The target was a pyridoxamine 5'-phosphate oxidase-related FMN-binding protein from Thermomonospora. The site lay mostly on its β-strands, where aliphatic and aromatic side chains adjoined an arginine-bearing segment that ran through a loop into a helix.

Target sequence: MPSSLTVPDRFPAAADAPRRRIQRLRSAESLRLAGTSPLGRLVFNLYGVPTIRPVNHIVEGEDIIFRTHGDSAVVEALGTGEMLVAYEVDHFDLDARLGWSVVINGTARRVLDVREAARYLALTDPWLDNGRDKNYVIRIRPKLVFGFQVVPDEE

Starting design, an 87-residue minibinder: MTEEERARLEVLDLARQFLREWDRFYDMRDAGSSRASLDAVRAEMTRLYNAVRREIRDNPFFADDPLYWQLQSILDEAREFLAEPDR

The predicted pose of the binder on its target:
Amino acid sequence: MPSSLTVPDRFPAAADAPRRRIQRLRSAESLRLAGTSPLGRLVFNLYGVPTIRPVNHIVEGEDIIFRTHGDSAVVEALGTGEMLVAYEVDHFDLDARLGWSVVINGTARRVLDVREAARYLALTDPWLDNGRDKNYVIRIRPKLVFGFQVVPDEE
Amino acid sequence: MTEEERARLEVLDLARQFLREWDRFYDMRDAGSSRASLDAVRAEMTRLYNAVRREIRDNPFFADDPLYWQLQSILDEAREFLAEPDR
Repeated sequence: MPSSLTVPDRFPAAADAPRRRIQRLRSAESLRLAGTSPLGRLVFNLYGVPTIRPVNHIVEGEDIIFRTHGDSAVVEALGTGEMLVAYEVDHFDLDARLGWSVVINGTARRVLDVREAARYLALTDPWLDNGRDKNYVIRIRPKLVFGFQVVPDEE
Repeated sequence: MTEEERARLEVLDLARQFLREWDRFYDMRDAGSSRASLDAVRAEMTRLYNAVRREIRDNPFFADDPLYWQLQSILDEAREFLAEPDR
């Protein structure tokens, strides 16, 4: 006689469903992974309003580098100084429901040294815009790097 | 330096110390350190976790600051990690 605990009108193989867990990534591994994905999301305040802009970046040493144009919201928010920002990079396989995400909190600043800016311009691809106006180089110096990955739970 | 700027730098420094101890825990675990040594690191992580929470609580302007959401995300993951003493 079947018991009510067998739940026979439900999925008979529910015990075989994939289990997943979240595992924190070491800071160095988080930066490495961020360097393997070229698109991120920059988060900053513009006049007190939280603002998000997708950007194409590289990781150079421990820094995040990206290009933008002089009329961008990022340049307006920076002015001539630096600002605290968040930067997120991720990669998820939506079918497997596995992947990773990295959030960086750090200070953003325009690279003003002409030689350094020219070097970074040569290293970066303007994925979102191929116009010549993307000559402003922004560097994010991380203060916090926090990453996690979603992995199969193997016990 | 404004009081808000100082508070941001202080909480970021505490959070950085917390993440360093978390990385140290992984390194020591992978090296086969004793349970007593790992428990000492978890205790220091707990102290730093509470210090970060206190800084956020004591500085209400964080509620409207993008840093708040990142710090809360870190604290949520940390709470789950610290609740697993066998890990």

All structures and effects on binding described here came from computational prediction and are plausible estimates, not measurements.

The starting binder met the target with its first and third helices. In helix 1, L12, A15, L19 and W22 lay along a surface formed by target L84, L144, F146 and R24, while binder D23, D27 and D30 formed salt bridges with target R24 or R26. In helix 3, P66, L67, Q70, I74 and E77 spanned the strands from target N45 to F146. Each mutant was made from, and compared with, the best design at that point, termed the template. All mutations were in the binder.

## Mutant 1: W22D

W22D was predicted to be damaging, and the starting design remained the template. Binder W22, in helix 1, had rested against target R24 and F146, whereas the mutant could not be placed reliably on the target. An indole ring offers a broad face to both arginine and phenylalanine. Aspartate could in principle pair with the arginine, but probably could not replace that surface.

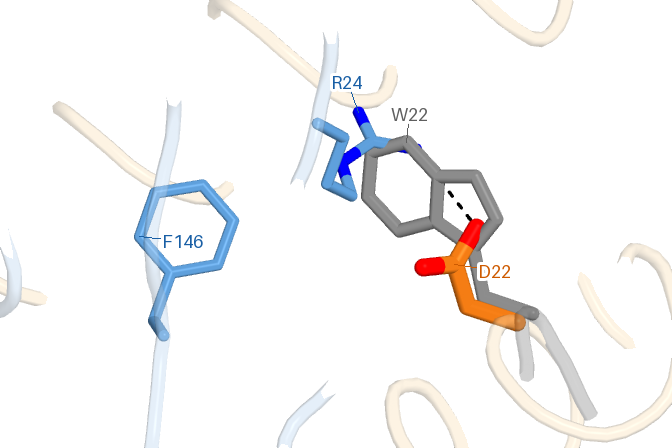
W22D beside target R24 and F146, with the old side chain in gray, the new one in orange and target residues in blue. Only one of the repeated predictions is pictured each time, with dashes for its possible hydrogen bonds; only those that persist from model to model count as bonds in the text.

## Mutant 2: I74R and E77D

The helix 3 pair I74R and E77D was predicted to be tolerated, with no clear gain, and was not carried forward. Both original residues had contacted target F146. In a shifted pose, binder R74 still reached F146 but also lay against the like-charged target R24, with which binder D77 formed a salt bridge. Among other rearrangements, binder D23 lost its own bridge to that arginine and binder L67 moved from target N105 to F146. Gains and losses may have roughly cancelled.

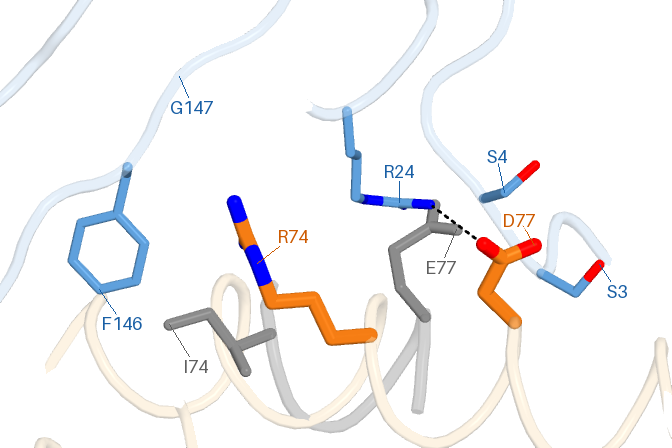
I74R and E77D near target R24, F146 and G147, with the old binder superimposed on the new pose.

## Mutant 3: D23S and Q70N

Combining D23S with Q70N gave a poorer predicted binder, and neither was kept. In the template, binder D23 formed a salt bridge with target R24 and a hydrogen bond with target S27, while binder Q70 hydrogen-bonded to target N105 and the backbone of V103. Both replacements were shorter, and serine also removed a charge. No dependable complex was obtained, and this mutant alone could not show which change was responsible.

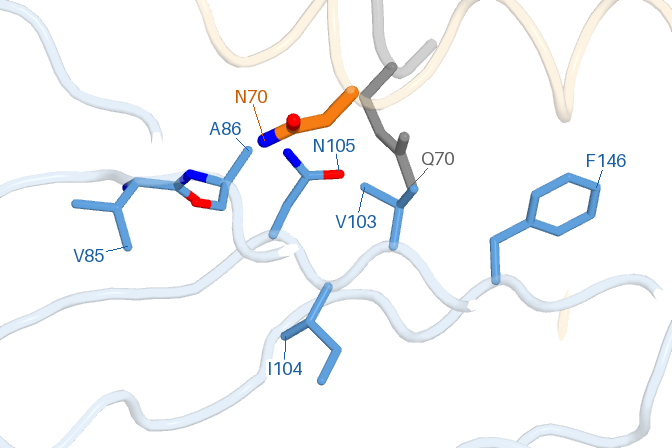
Q70N overlaid on the template's pose, near target V103, I104 and N105.

## Mutant 4: D23S

The predicted effect of D23S alone was also negative, leaving the template unchanged. The binding mode was again uncertain. Serine can form hydrogen bonds but cannot supply a salt bridge to target R24, which was a likely cause of the loss. D23S was thus sufficient to account for the previous result, and the effect of Q70N remained unresolved.

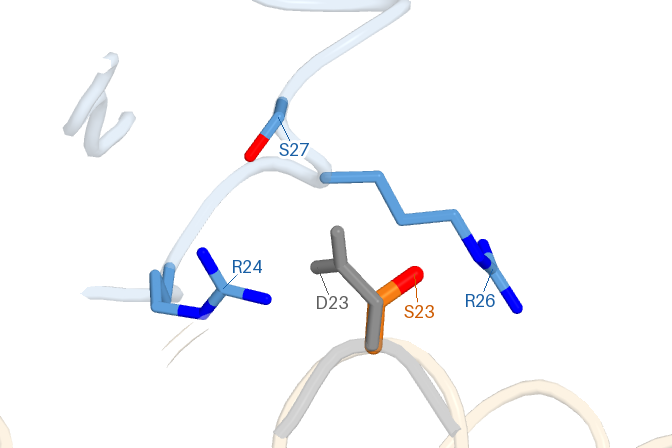
D23S overlaid on the template's pose, with target R24, R26 and S27.

## Mutant 5: P66V

P66V was predicted to be strongly advantageous, and this mutant became the template. Binder P66, in helix 3, had sat against target N45, and the valine only grazed target V43 and N45. These contacts did not explain so large a gain. Valine restores the backbone NH that proline lacks and presents a branched nonpolar side chain, so it may have improved the local helix geometry or its fit against the strands.

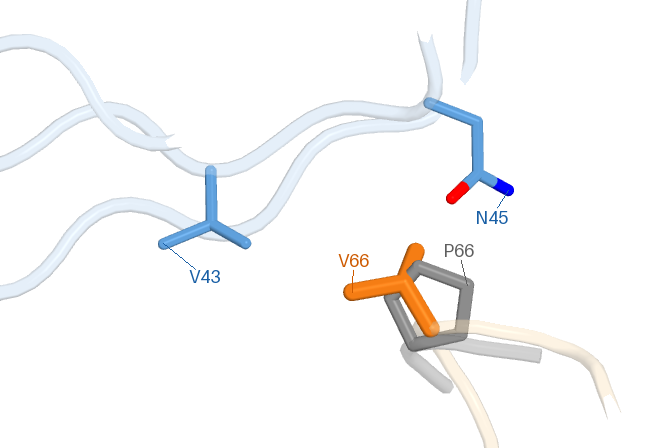
P66V next to target V43 and N45.

## Mutant 6: R29Y

The predicted effect of R29Y was neutral, and the mutation was not adopted. Neither arginine nor tyrosine at this helix 1 position made a persistent contact with the target, which probably explained why exchanging a charge for an aromatic ring mattered little.

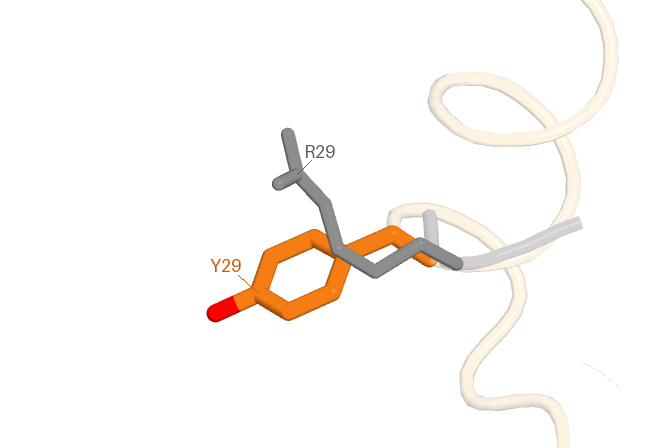
R29Y, with no target residue near enough to be shown.

## Mutant 7: D23L and D76N

The mutant carrying D23L and D76N was a far poorer predicted binder and was discarded. In the template, binder D23 paired with target R24, touched R26 and hydrogen-bonded to the side chain and backbone of S27, whereas binder D76, in helix 3, had no lasting target contact. The mutant had no well-defined position on the target. Leucine resembles aspartate in branching but cannot make those polar interactions, so D23L was the likelier cause, although it was not tested alone.

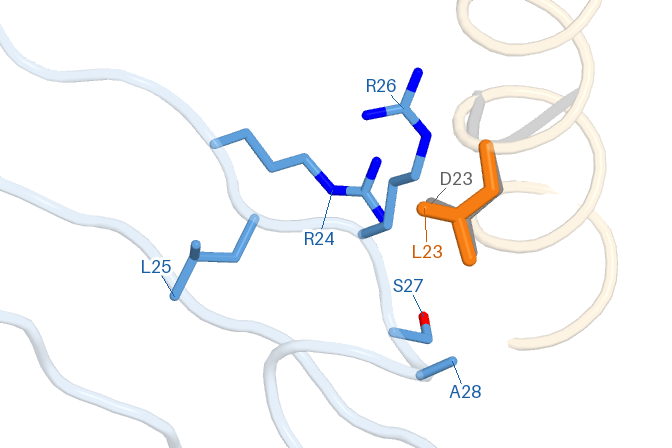
D23L superimposed on the template's pose, beside the target segment from R24 to A28.

## Mutant 8: E77F

E77F yielded a better predicted binder and was incorporated into the template alongside P66V. The glutamate had contacted only target F146, whereas the phenylalanine also reached target I22 and F148. An aromatic ring presumably suited this nonpolar patch better than a carboxylate, covering more of it without the cost of stripping water from a charge.

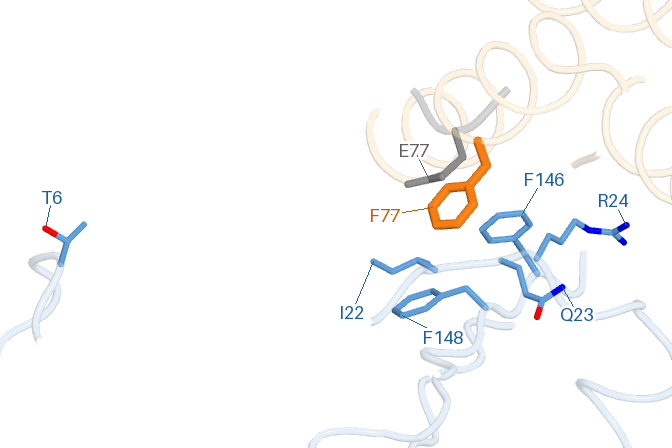
E77F among target I22, R24, F146 and F148.

## Mutant 9: L19Q

L19Q had a strongly negative predicted effect, so the template stood. Binder L19, in helix 1, had nestled against target R24, L144 and F146. Glutamine contacted target L144, V145 and F146 and gained a hydrogen bond to the V145 backbone. Elsewhere, binder L12 lost target L144, and binder Q70 exchanged contact with target V103 for a hydrogen bond to N105. The added hydrogen bonding apparently did not compensate for placing a polar amide against hydrophobic side chains and loosening the packing elsewhere.

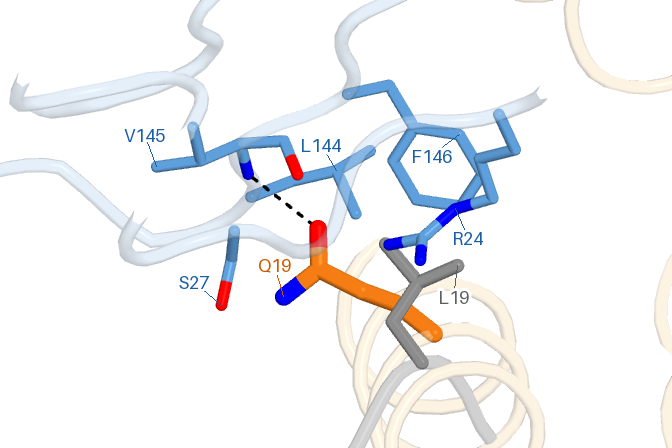
L19Q with target R24, L144, V145 and F146.

## Mutant 10: L12F and D23T

Together, L12F and D23T were predicted to be severely damaging, and both were dropped. Binder L12 had touched target L144, and binder D23 had engaged target R24, R26 and S27, but no reliable arrangement emerged for the mutant. Threonine, like serine and leucine, lacks the negative charge, so the outcome was consistent with a need for aspartate at position 23. The bulkier F12 may also have contributed.

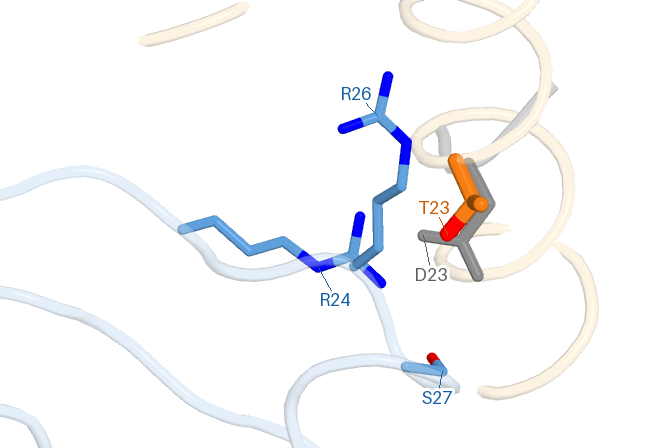
D23T placed on the template's pose, near target R24, R26 and S27.

## Mutant 11: L19E

With L19E the design was a poorer predicted binder, and the template was retained. Glutamate stayed against target L144 and F146 but lost the leucine's contact with target R24 and formed no salt bridge to it. As with glutamine, a polar group on a nonpolar surface was the probable liability. The contacts did not make clear why the charged residue cost less than the amide.

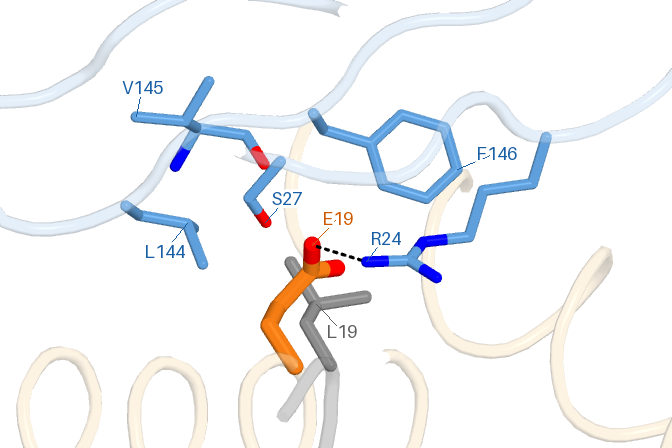
L19E shown with target R24, L144 and F146.

## Mutant 12: R8N and Q70T

The predicted effect of R8N with Q70T was positive, and both entered the template. Binder position 8, in helix 1, only brushed target L84 before and after. In helix 3, Q70 had leaned on target V103, whereas T70 lay against target N105 and hydrogen-bonded to it. Binder L19 also lost contact with target R24. A short, less flexible hydroxyl side chain may have suited the target asparagine, but the gain could not be assigned to either mutation alone.

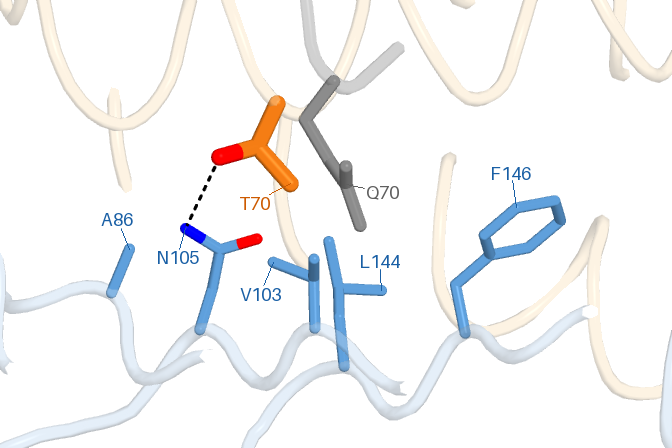
Q70T near target A86, V103 and N105.

## Mutant 13: D64Q and V66T

D64Q and V66T were jointly predicted to be damaging and were not retained. Binder D64, in a loop, had made glancing contact with target N45 and L84, which glutamine did not maintain. In this template binder V66 sat against target V43 and A86, and threonine kept only V43. Renewed contacts of binder L19 with target R24 and binder T70 with target V103 did not offset the change. Because threonine has nearly the shape of valine, the result suggested a preference for a nonpolar residue at position 66, although D64Q may have shared the responsibility.

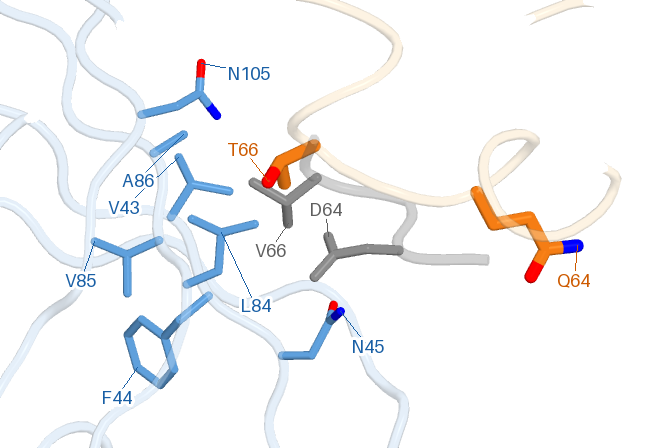
V66T and D64Q with target V43, N45, L84 and A86.

## Mutant 14: L12F and R16N

Introducing L12F and R16N into helix 1 had a negative predicted effect, and the template did not change. Binder L12 had fitted against target L84, K143 and L144, whereas phenylalanine met target N105 and L144. Binder N16 preserved the arginine's hydrogen bond to the target K143 backbone while removing a like charge near that lysine, seemingly a benign exchange.

Helix 3 gained contacts with target V85, V103 and L144 but gave up others at A86 and N105, and binder D23 lost its hydrogen bond to the target S27 backbone. The larger ring may have forced this rearrangement, though the mutations were not separated.

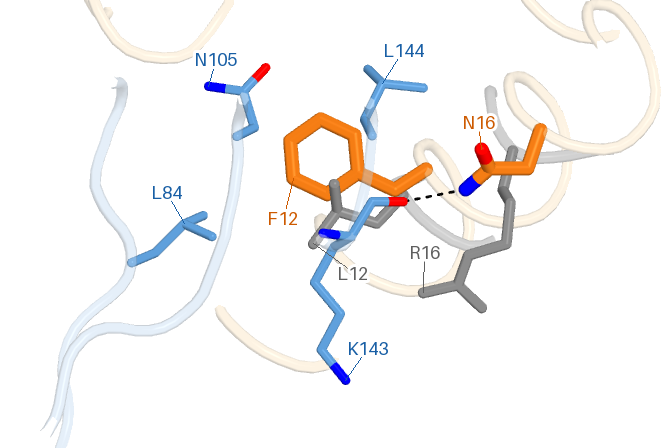
L12F and R16N beside target L84, N105, K143 and L144.

## Mutant 15: L19V and R29Y

L19V combined with R29Y was predicted to be advantageous, and the double mutant became the template. Binder V19 kept the leucine's contact with target L144 but not with F146, and binder Y29 again had no stable target partner. Binder T70 gained target V103, while binder L12 lost target L84, A15 lost target L144 and R16 lost its hydrogen bond to the target K143 backbone.

Since R29Y had been neutral in an earlier template, L19V was the more probable source of the gain. The contact changes, mostly losses, offered no clear explanation, although a smaller nonpolar residue might have let the helices settle differently.

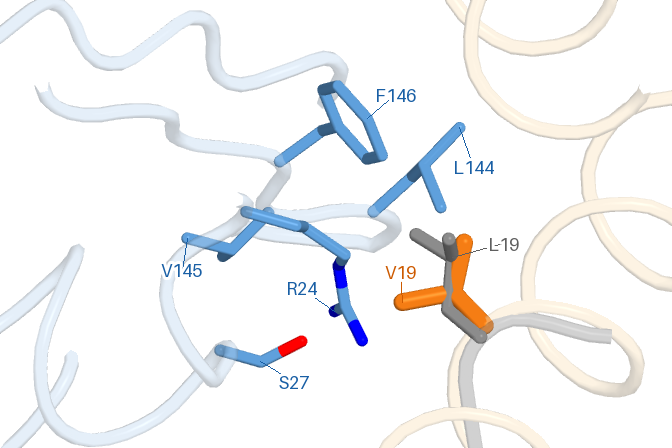
L19V alongside target L144, V145 and F146.

## Mutant 16: V19Q

V19Q produced a much poorer predicted binder, so valine was kept. Binder V19 had rested on target L144, and with glutamine the complex could no longer be modelled with confidence. This echoed L19Q and supported the inference that position 19 needed a nonpolar side chain.

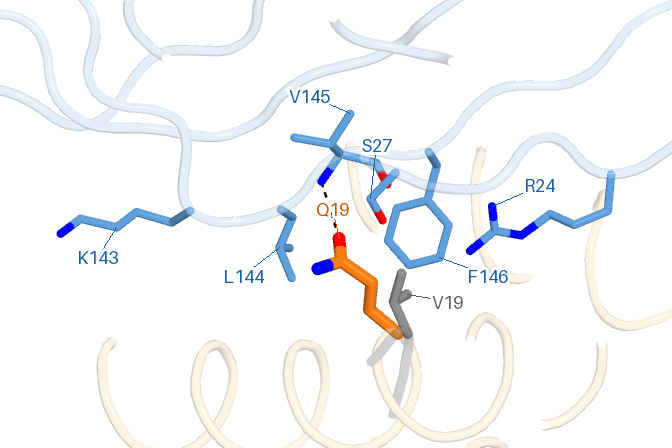
V19Q with target K143, L144, V145 and F146.

## Final design and target preferences

The best design was mutant 15, which carried R8N, L19V, R29Y, P66V, Q70T and E77F. It was a far better predicted binder than the starting design, and its interface was modelled with confidence.

Final sequence: MTEEERANLEVLDLARQFVREWDRFYDMYDAGSSRASLDAVRAEMTRLYNAVRREIRDNPFFADDVLYWTLQSILDFAREFLAEPDR

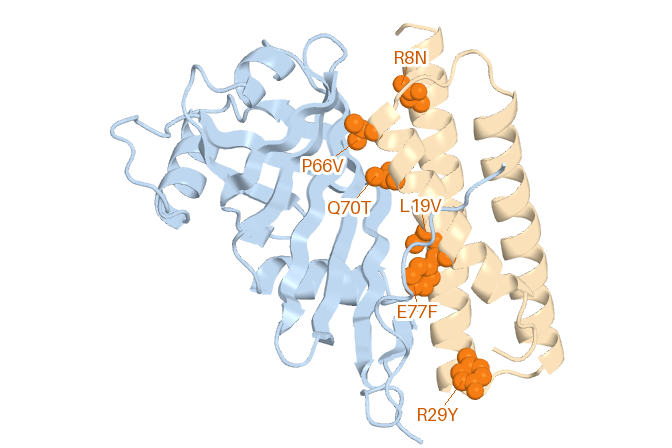
The final complex, with the target in pale blue, the binder in pale orange and side chains that differ from the start as orange spheres.

The predictions favored a binder that covered the target's strands with nonpolar side chains and met its arginines with acidic ones. In helix 1, this meant tryptophan at position 22 against target R24 and F146, aspartate at 23 for target R24 and S27, and a compact aliphatic residue at 19 against target L144. Binder Y26, D27 and D30 engaged target R26 in both the starting and final models, but were never varied.

In helix 3, the predictions favored valine at position 66, which finally lay against target V43, F44 and A86, and phenylalanine at 77, against target I22, R24, F146 and F148. Each was advantageous as a single mutation. Between them, binder I74 covered target L144 and F146, and binder T70 offered a hydroxyl to target N105, although its benefit was seen only together with R8N.

The predictions disfavored glutamine or glutamate at binder position 19, even when a hydrogen bond was gained, as well as aspartate in place of W22 and every mutant that replaced D23. On the weaker evidence of double mutants, they also argued against a bulky aromatic residue at position 12 and a polar one at 66.